# Editing a minibinder against a DUF7344 domain

The target is a DUF7344 domain-containing protein from Natrialbaceae.

Target sequence: MTDSQTVTIEVETTYDRSPTDLFDAFSDKRRQHVLEYLSDYGIATLDELTTRVASREKKSSEEQQQQIAISLVHHHLPKLEETGIVSYDSDHKNIQLLADPAELAPYLALATDREFGTGGQ

Starting binder sequence: SLSEERRRELIREMLRSNRRALKDLYKRYPDLSQETSDRVVRRLKELIREFKERVSRIESEEEAARLFEEFLRRRREIIEEILREARAQ

Co-folded model of the target and the binder:
Amino acid sequence: MTDSQTVTIEVETTYDRSPTDLFDAFSDKRRQHVLEYLSDYGIATLDELTTRVASREKKSSEEQQQQIAISLVHHHLPKLEETGIVSYDSDHKNIQLLADPAELAPYLALATDREFGTGGQ
Amino acid sequence: SLSEERRRELIREMLRSNRRALKDLYKRYPDLSQETSDRVVRRLKELIREFKERVSRIESEEEAARLFEEFLRRRREIIEEILREARAQ
């Protein structure tokens, strides 16, 4: 069971994630919030990510948060999974960061605007 | 003394270790309830928050090694407690 593919190649190969893939991952505000949170903690429940995004967008209604959760589950998390940046465990409704936070840091800094005018990495 | 890069690397090691621990938990307990799983995730996140603060204060590789060993022990105790409480329900 753990005897063969405990560590997958996509976790160790940065070539599966081109610079274009990383820029695209950070091109959406919701994905920026998700990746910032995961870079800090490495894991999160779907509810935690939904609440974080809702807070950043100043949305408090149950219907708004439901729409956020739907967009995460059906659009944003699958997009991040395609390039191996996160893993979404739909059975347990949690998200784990697979990418090294150091790999993400330059893109996160550029995407947020809060820390750099033109940081470049 | 420790560089900031080494401190960040230590935190990254803790995050990767949590990911492996969670994967192993689900393999060992395939019927784990959503409630119990969420509790584990929240407690591991709290543990990271605590240890990020402690990593900022260490000054040597010897301290780094001891802190990482403590992180692993604390995580084991947390998971065991959660599982014990889940069975007592």

All structures here are computed, and every statement about binding is a prediction drawn from a modeled interface, not a measurement.

## The face of the binder's helix 2

Q: Round 1 makes K52L in the binder's helix 2. How does it compare with the starting design?

A: It is predicted to bind more tightly and becomes the parent, the design on which further edits are made. K52 forms a salt bridge with the target's D40 and a hydrogen bond to its backbone, whereas leucine only grazes S39 and D40. Elsewhere, binder R8, R12 and I48 gain contact with target A102, D100 and I43, respectively. The benefit may come from this resettling, since the local contacts do not explain it.

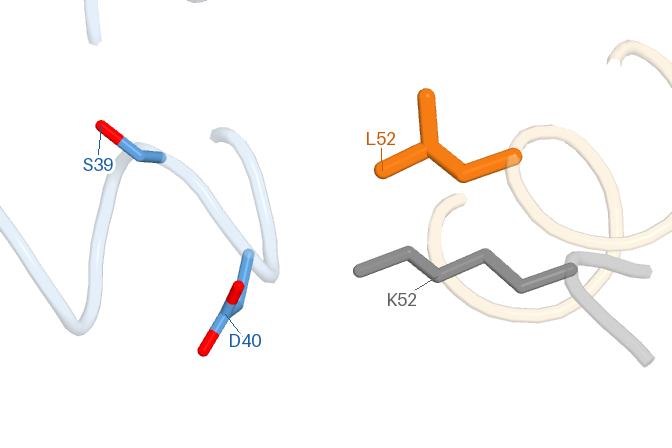
K52L beside target S39 and D40, with the old side chain gray, the new one orange and target residues blue. Dashes in these pictures mark polar contacts in a single prediction; the text counts only contacts that most of the models share.

Q: Round 2 tries V41L, in the same helix. What does a slightly larger hydrophobic side chain do?

A: Predicted affinity is much lower, so the parent keeps valine. V41 nestles against the target's strand residues I43, A44, T45 and N94. Leucine retains only I43 and N94, and binder Q34, D38 and K45 lose contacts too, although R8 gains one. Leucine branches farther from the backbone than valine, and that shape probably disturbs how the helix sits.

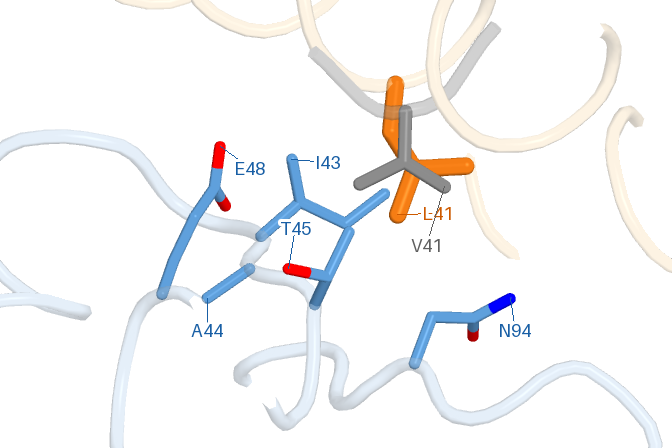
V41L with target I43, A44, T45 and N94.

Q: Round 3 puts a small polar residue there, V41S. How does it fare?

A: This edit is computed to be strongly unfavorable and is dropped. The binder can no longer be placed reliably, so there are no new contacts to interpret. Serine presumably offers too little nonpolar surface to cover the target patch around I43.

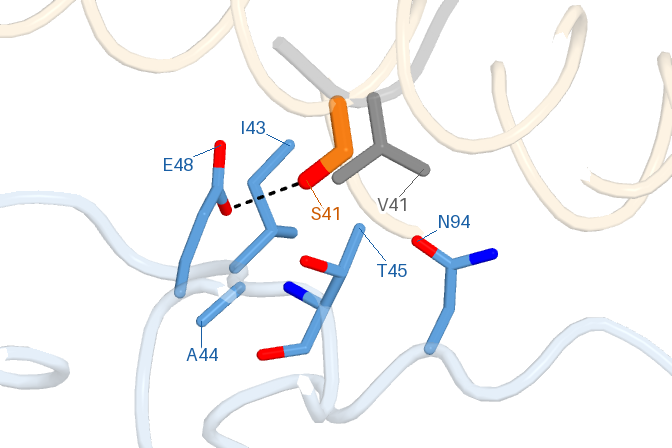
V41S with target I43, A44, T45 and N94.

## Along helix 1

Q: Round 4 reverses a charge in the binder's helix 1 with R19E. What follows?

A: Predicted binding is about the same, and R19 stays. Arginine makes a salt bridge with target E12 and lies against Q96 and L98. Glutamate gives up E12 and L98, but keeps the Q96 contact, including a backbone hydrogen bond, and adds a hydrogen bond to S87. One polar partner may simply compensate for another.

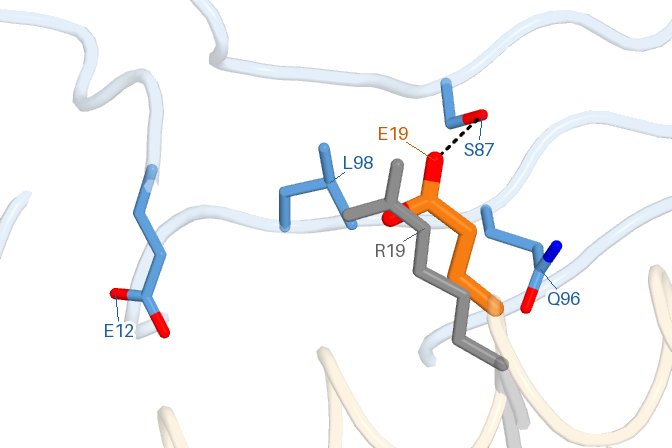
R19E with target E12, S87, Q96 and L98.

Q: Round 5 replaces an aromatic residue in helix 1, Y26V. What is the result?

A: The variant is far inferior by the score and is set aside. Y26 rests against the target's loop residue H92 and hydrogen-bonds to N94. With valine, the model finds no dependable binding position. A short side chain branched next to the backbone may be unable to meet H92, or may suit this stretch of helix poorly.

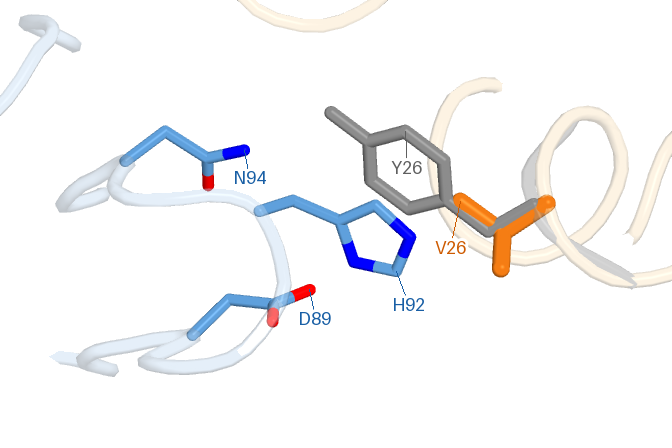
Y26V laid onto the parent's pose, with target D89, H92 and N94.

## The middle of helix 2

Q: Round 6 returns to binder position 41 with V41I. How does isoleucine compare?

A: Predicted affinity is essentially unchanged, and valine remains. Isoleucine preserves the contacts with target I43, A44, T45 and N94. Like valine, and unlike leucine or serine, it branches at the beta carbon. Together these variants suggest that the site needs a nonpolar side chain of that particular shape.

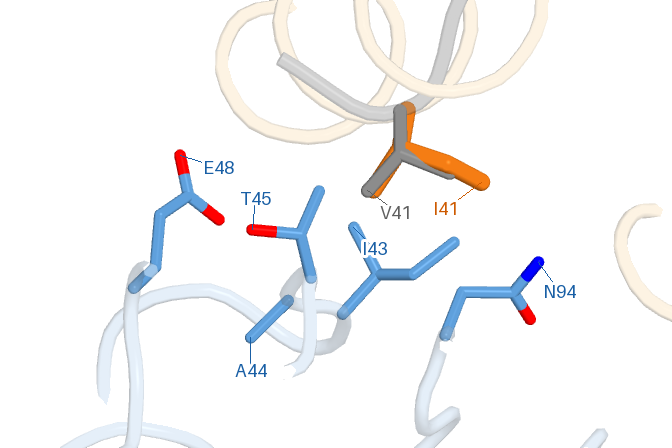
V41I with target I43, A44, T45 and N94.

Q: Round 7 swaps a hydrophobic residue for a polar one, I48N. Which way does the prediction move?

A: The design is predicted to bind better and becomes the parent. I48 leans on target Y41 and I43, while asparagine instead hydrogen-bonds to the backbone of Y41. An amide can satisfy an exposed backbone group as a hydrocarbon cannot, which plausibly outweighs the lost packing.

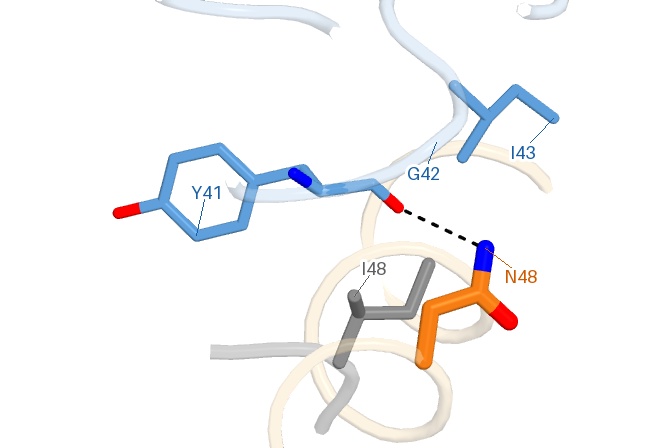
I48N with target Y41, G42 and I43.

Q: Round 8 removes a side chain altogether with K45G. What happens?

A: The edit is computed to be favorable and is carried forward. K45 hydrogen-bonds to target Y37, lies along Y41 and forms a salt bridge with E48. Glycine merely brushes Y41 and I43, while distant binder R8 gains a salt bridge with target D100. The lost contacts do not account for a gain. Removing a long, flexible side chain may let the helix settle more comfortably, even though glycine usually destabilizes helices.

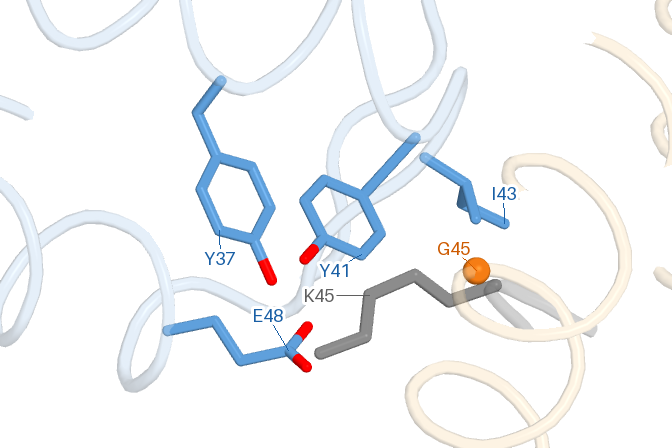
K45G with target Y37, Y41, I43 and E48.

## Near the two ends of helix 1

Q: Round 9 shortens a side chain early in helix 1, I11V. Does it matter?

A: Predicted binding holds level, and the parent keeps I11. Both residues touch the target's P101, so isoleucine's extra carbon appears to add little.

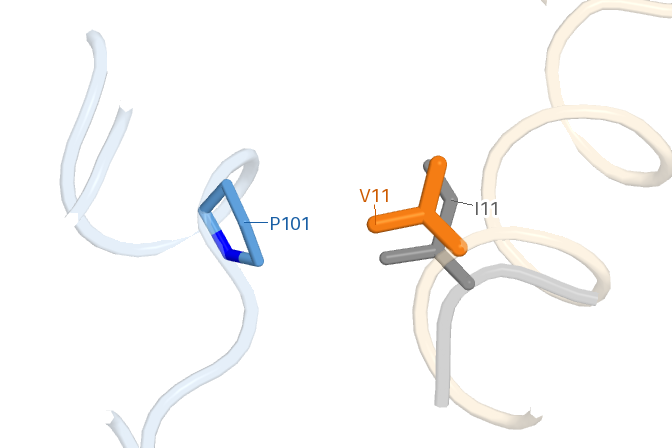
I11V beside target P101.

Q: Round 10 revisits binder position 26 with Y26N. How does asparagine do?

A: It is on a par with the parent by the score, and Y26 stays. Asparagine still meets target H92 but loses the hydrogen bond to N94, while binder L15 picks up P101. Neither the ring nor that bond seems essential. Tyrosine and asparagine both have flat, polar ends that may suit histidine better than valine does, though valine was tried on an earlier parent.

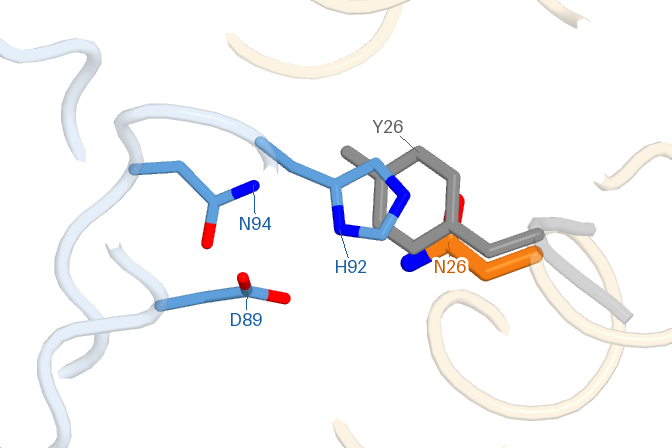
Y26N with target D89, H92 and N94.

## The margins of helix 2

Q: Round 11 adds a positive charge late in helix 2, S56K. What is the effect?

A: There is no appreciable change in predicted affinity, and the edit is not kept. Neither side chain makes lasting contact with the target, so the charge has no evident partner.

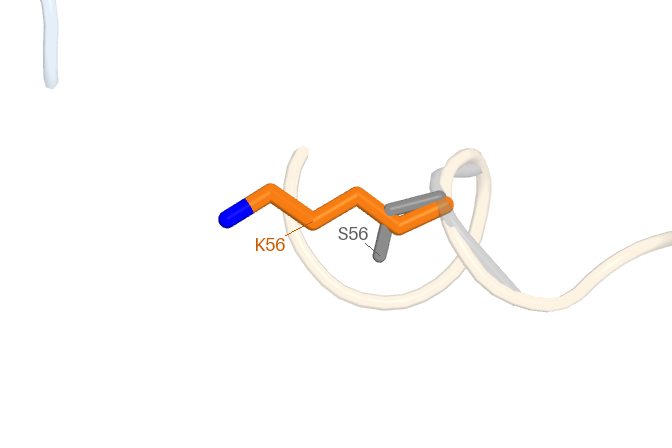
S56K with the old binder laid onto the new pose, and no target residue near enough to draw.

Q: Round 12 shortens an acidic side chain with E46D. Where does that leave the design?

A: The edit is computed to be neutral, and E46 remains. Both residues only skim target Y41, so the charge is conserved and there is little contact to lose.

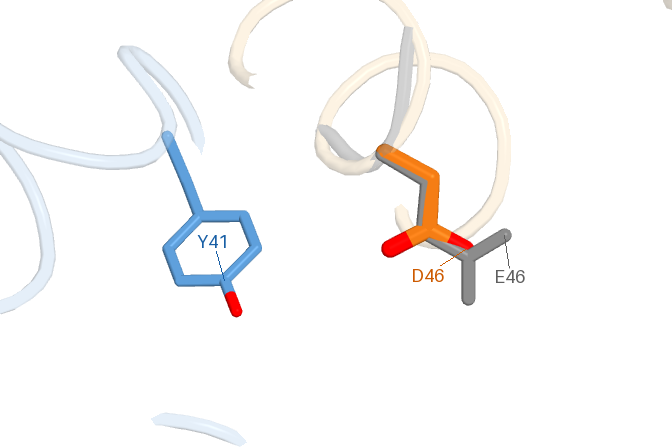
E46D beside target Y41.

## Around the central strand and the D100 loop

Q: Round 13 makes L22M in helix 1. How does a more flexible side chain fare?

A: It is predicted to bind about as well, and leucine stays. Methionine sits against target I43 just as leucine does, and binder L15 gains contact with P101. Either nonpolar chain seems adequate for covering I43.

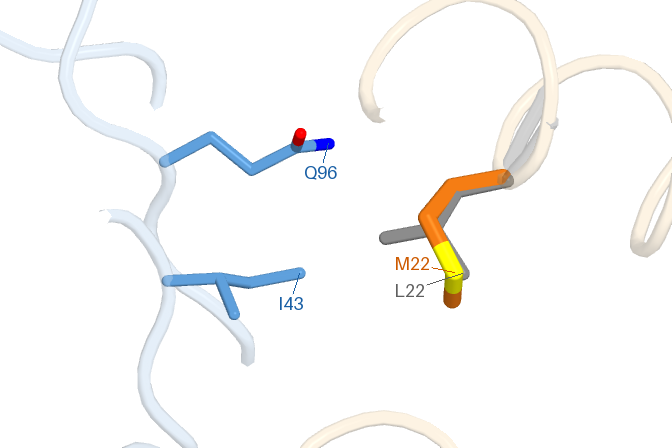
L22M with the old binder laid onto the new pose, beside target I43 and Q96.

Q: Round 14 trims an arginine near the start of helix 1, R8A. What comes of it?

A: Predicted affinity hardly moves, and the parent retains R8. Arginine touches target D100 and A102 and forms a salt bridge with D100, whereas alanine scarcely reaches D100. The bridge may be dispensable because binder R12 also pairs with D100 in the parent. This casts doubt on R8 as the source of the gain in round 8.

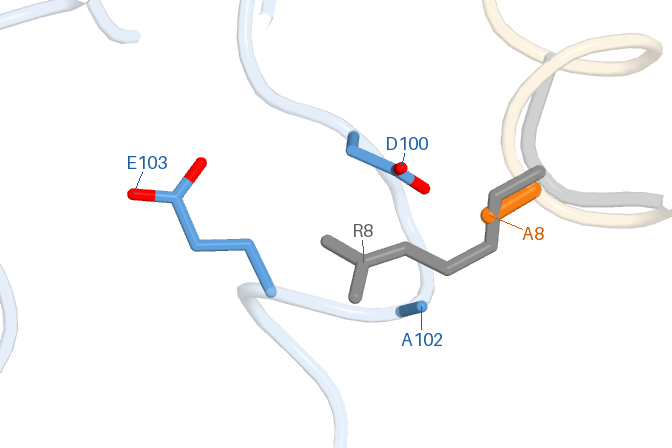
R8A with target D100, A102 and E103.

Q: Round 15 introduces a polar ring in helix 2 with L44H. How does it compare?

A: The two designs are comparable by the score, so L44 stays. Each side chain has only a glancing contact with target I43, which probably explains why the change in chemistry matters so little.

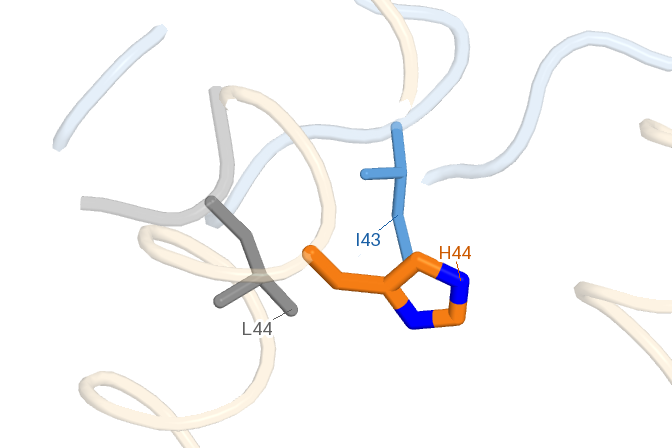
L44H beside target I43.

## The outer edges of the interface

Q: Round 16 puts a positive charge at binder position 52, L52R. What is predicted?

A: Predicted binding is much the same, and leucine is retained. Both residues lie against target D40, and arginine forms no salt bridge there. Elsewhere, binder L15 gains P101 and R8 loses its bridge to D100. Since arginine is tolerated, the gain in round 1 is hard to attribute simply to removing a charge.

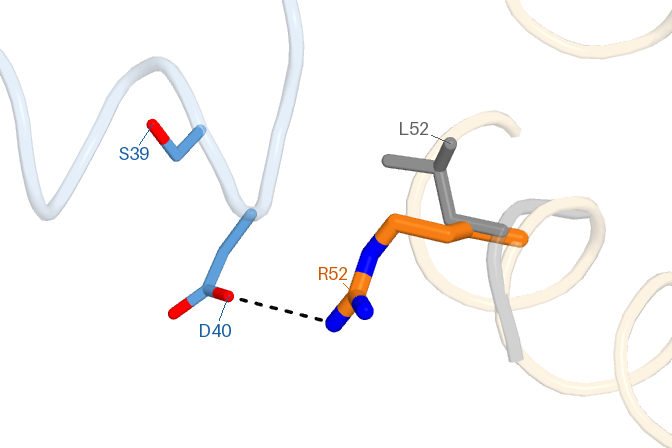
L52R with target S39 and D40.

Q: Round 17 changes the branching at binder position 11, I11L. Does shape count here?

A: The edit is computed to make no real difference and is not adopted. I11 touches target P101, while leucine keeps no consistent contact. Taken with I11V, this suggests that the P101 contact contributes little.

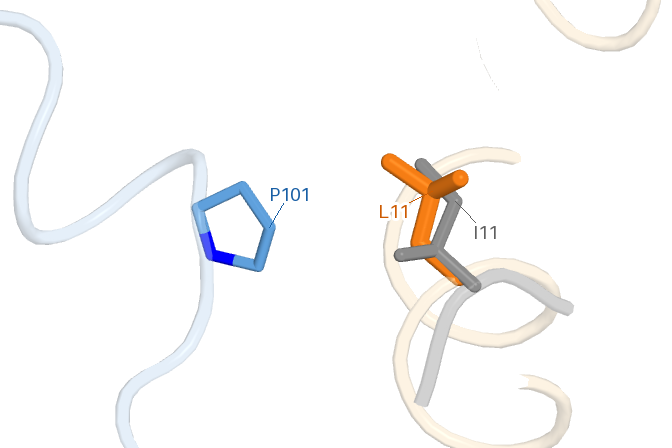
I11L beside target P101.

Q: Round 18 makes the opposite swap one turn along, L15I. What is the outcome?

A: Predicted affinity stays level, and L15 remains. Leucine rests on target G42, whereas isoleucine lightly brushes L97, L98 and A99. The position apparently accepts either hydrophobic shape.

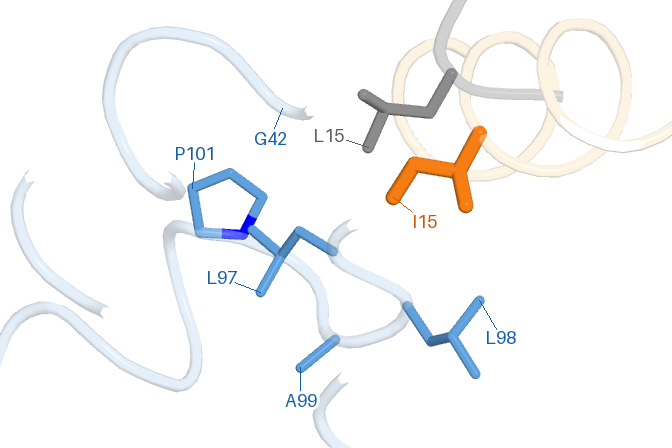
L15I with target G42, L97, L98 and A99.

## What this target wants from a binder

The best design carries K45G/I48N/K52L. It is predicted to bind far more tightly than the start, and its interface is modeled with confidence.

Final binder sequence: SLSEERRRELIREMLRSNRRALKDLYKRYPDLSQETSDRVVRRLGELNREFLERVSRIESEEEAARLFEEFLRRRREIIEEILREARAQ

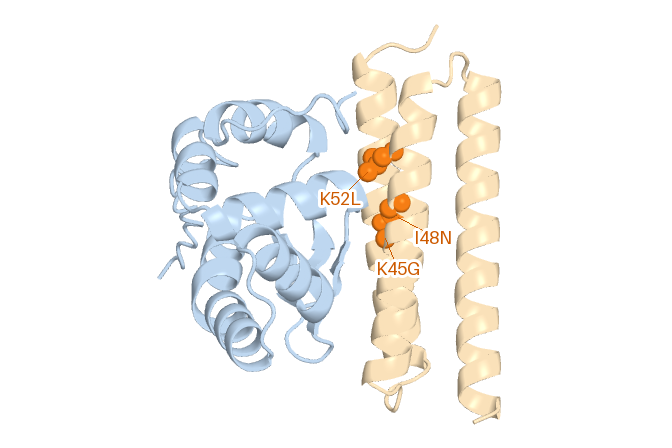
The final complex, with the target pale blue, the binder pale orange and side chains that differ from the start as orange spheres.

The predictions favor a beta-branched hydrophobic residue, valine or isoleucine, at binder position 41 against the target's I43, A44, T45 and N94. They favor tyrosine or asparagine at position 26, facing target H92. The substitutions to avoid are leucine or serine at 41 and valine at 26.

Along the target's D40 and Y41, the predictions favor asparagine at binder position 48 to bond with the backbone, glycine over lysine at 45, and leucine over lysine at 52, where arginine also serves. Two of these gains give up salt bridges, so a charge pair in a model is not by itself a reason to keep a residue.

Binder positions 11, 15 and 22 accept the alternative hydrophobic residues tried, and 8, 19, 44, 46 and 56 tolerate their single substitutions. Binder R12, Q34, D38, R42 and R49 also touch the target, but they were never edited, so their importance is untested.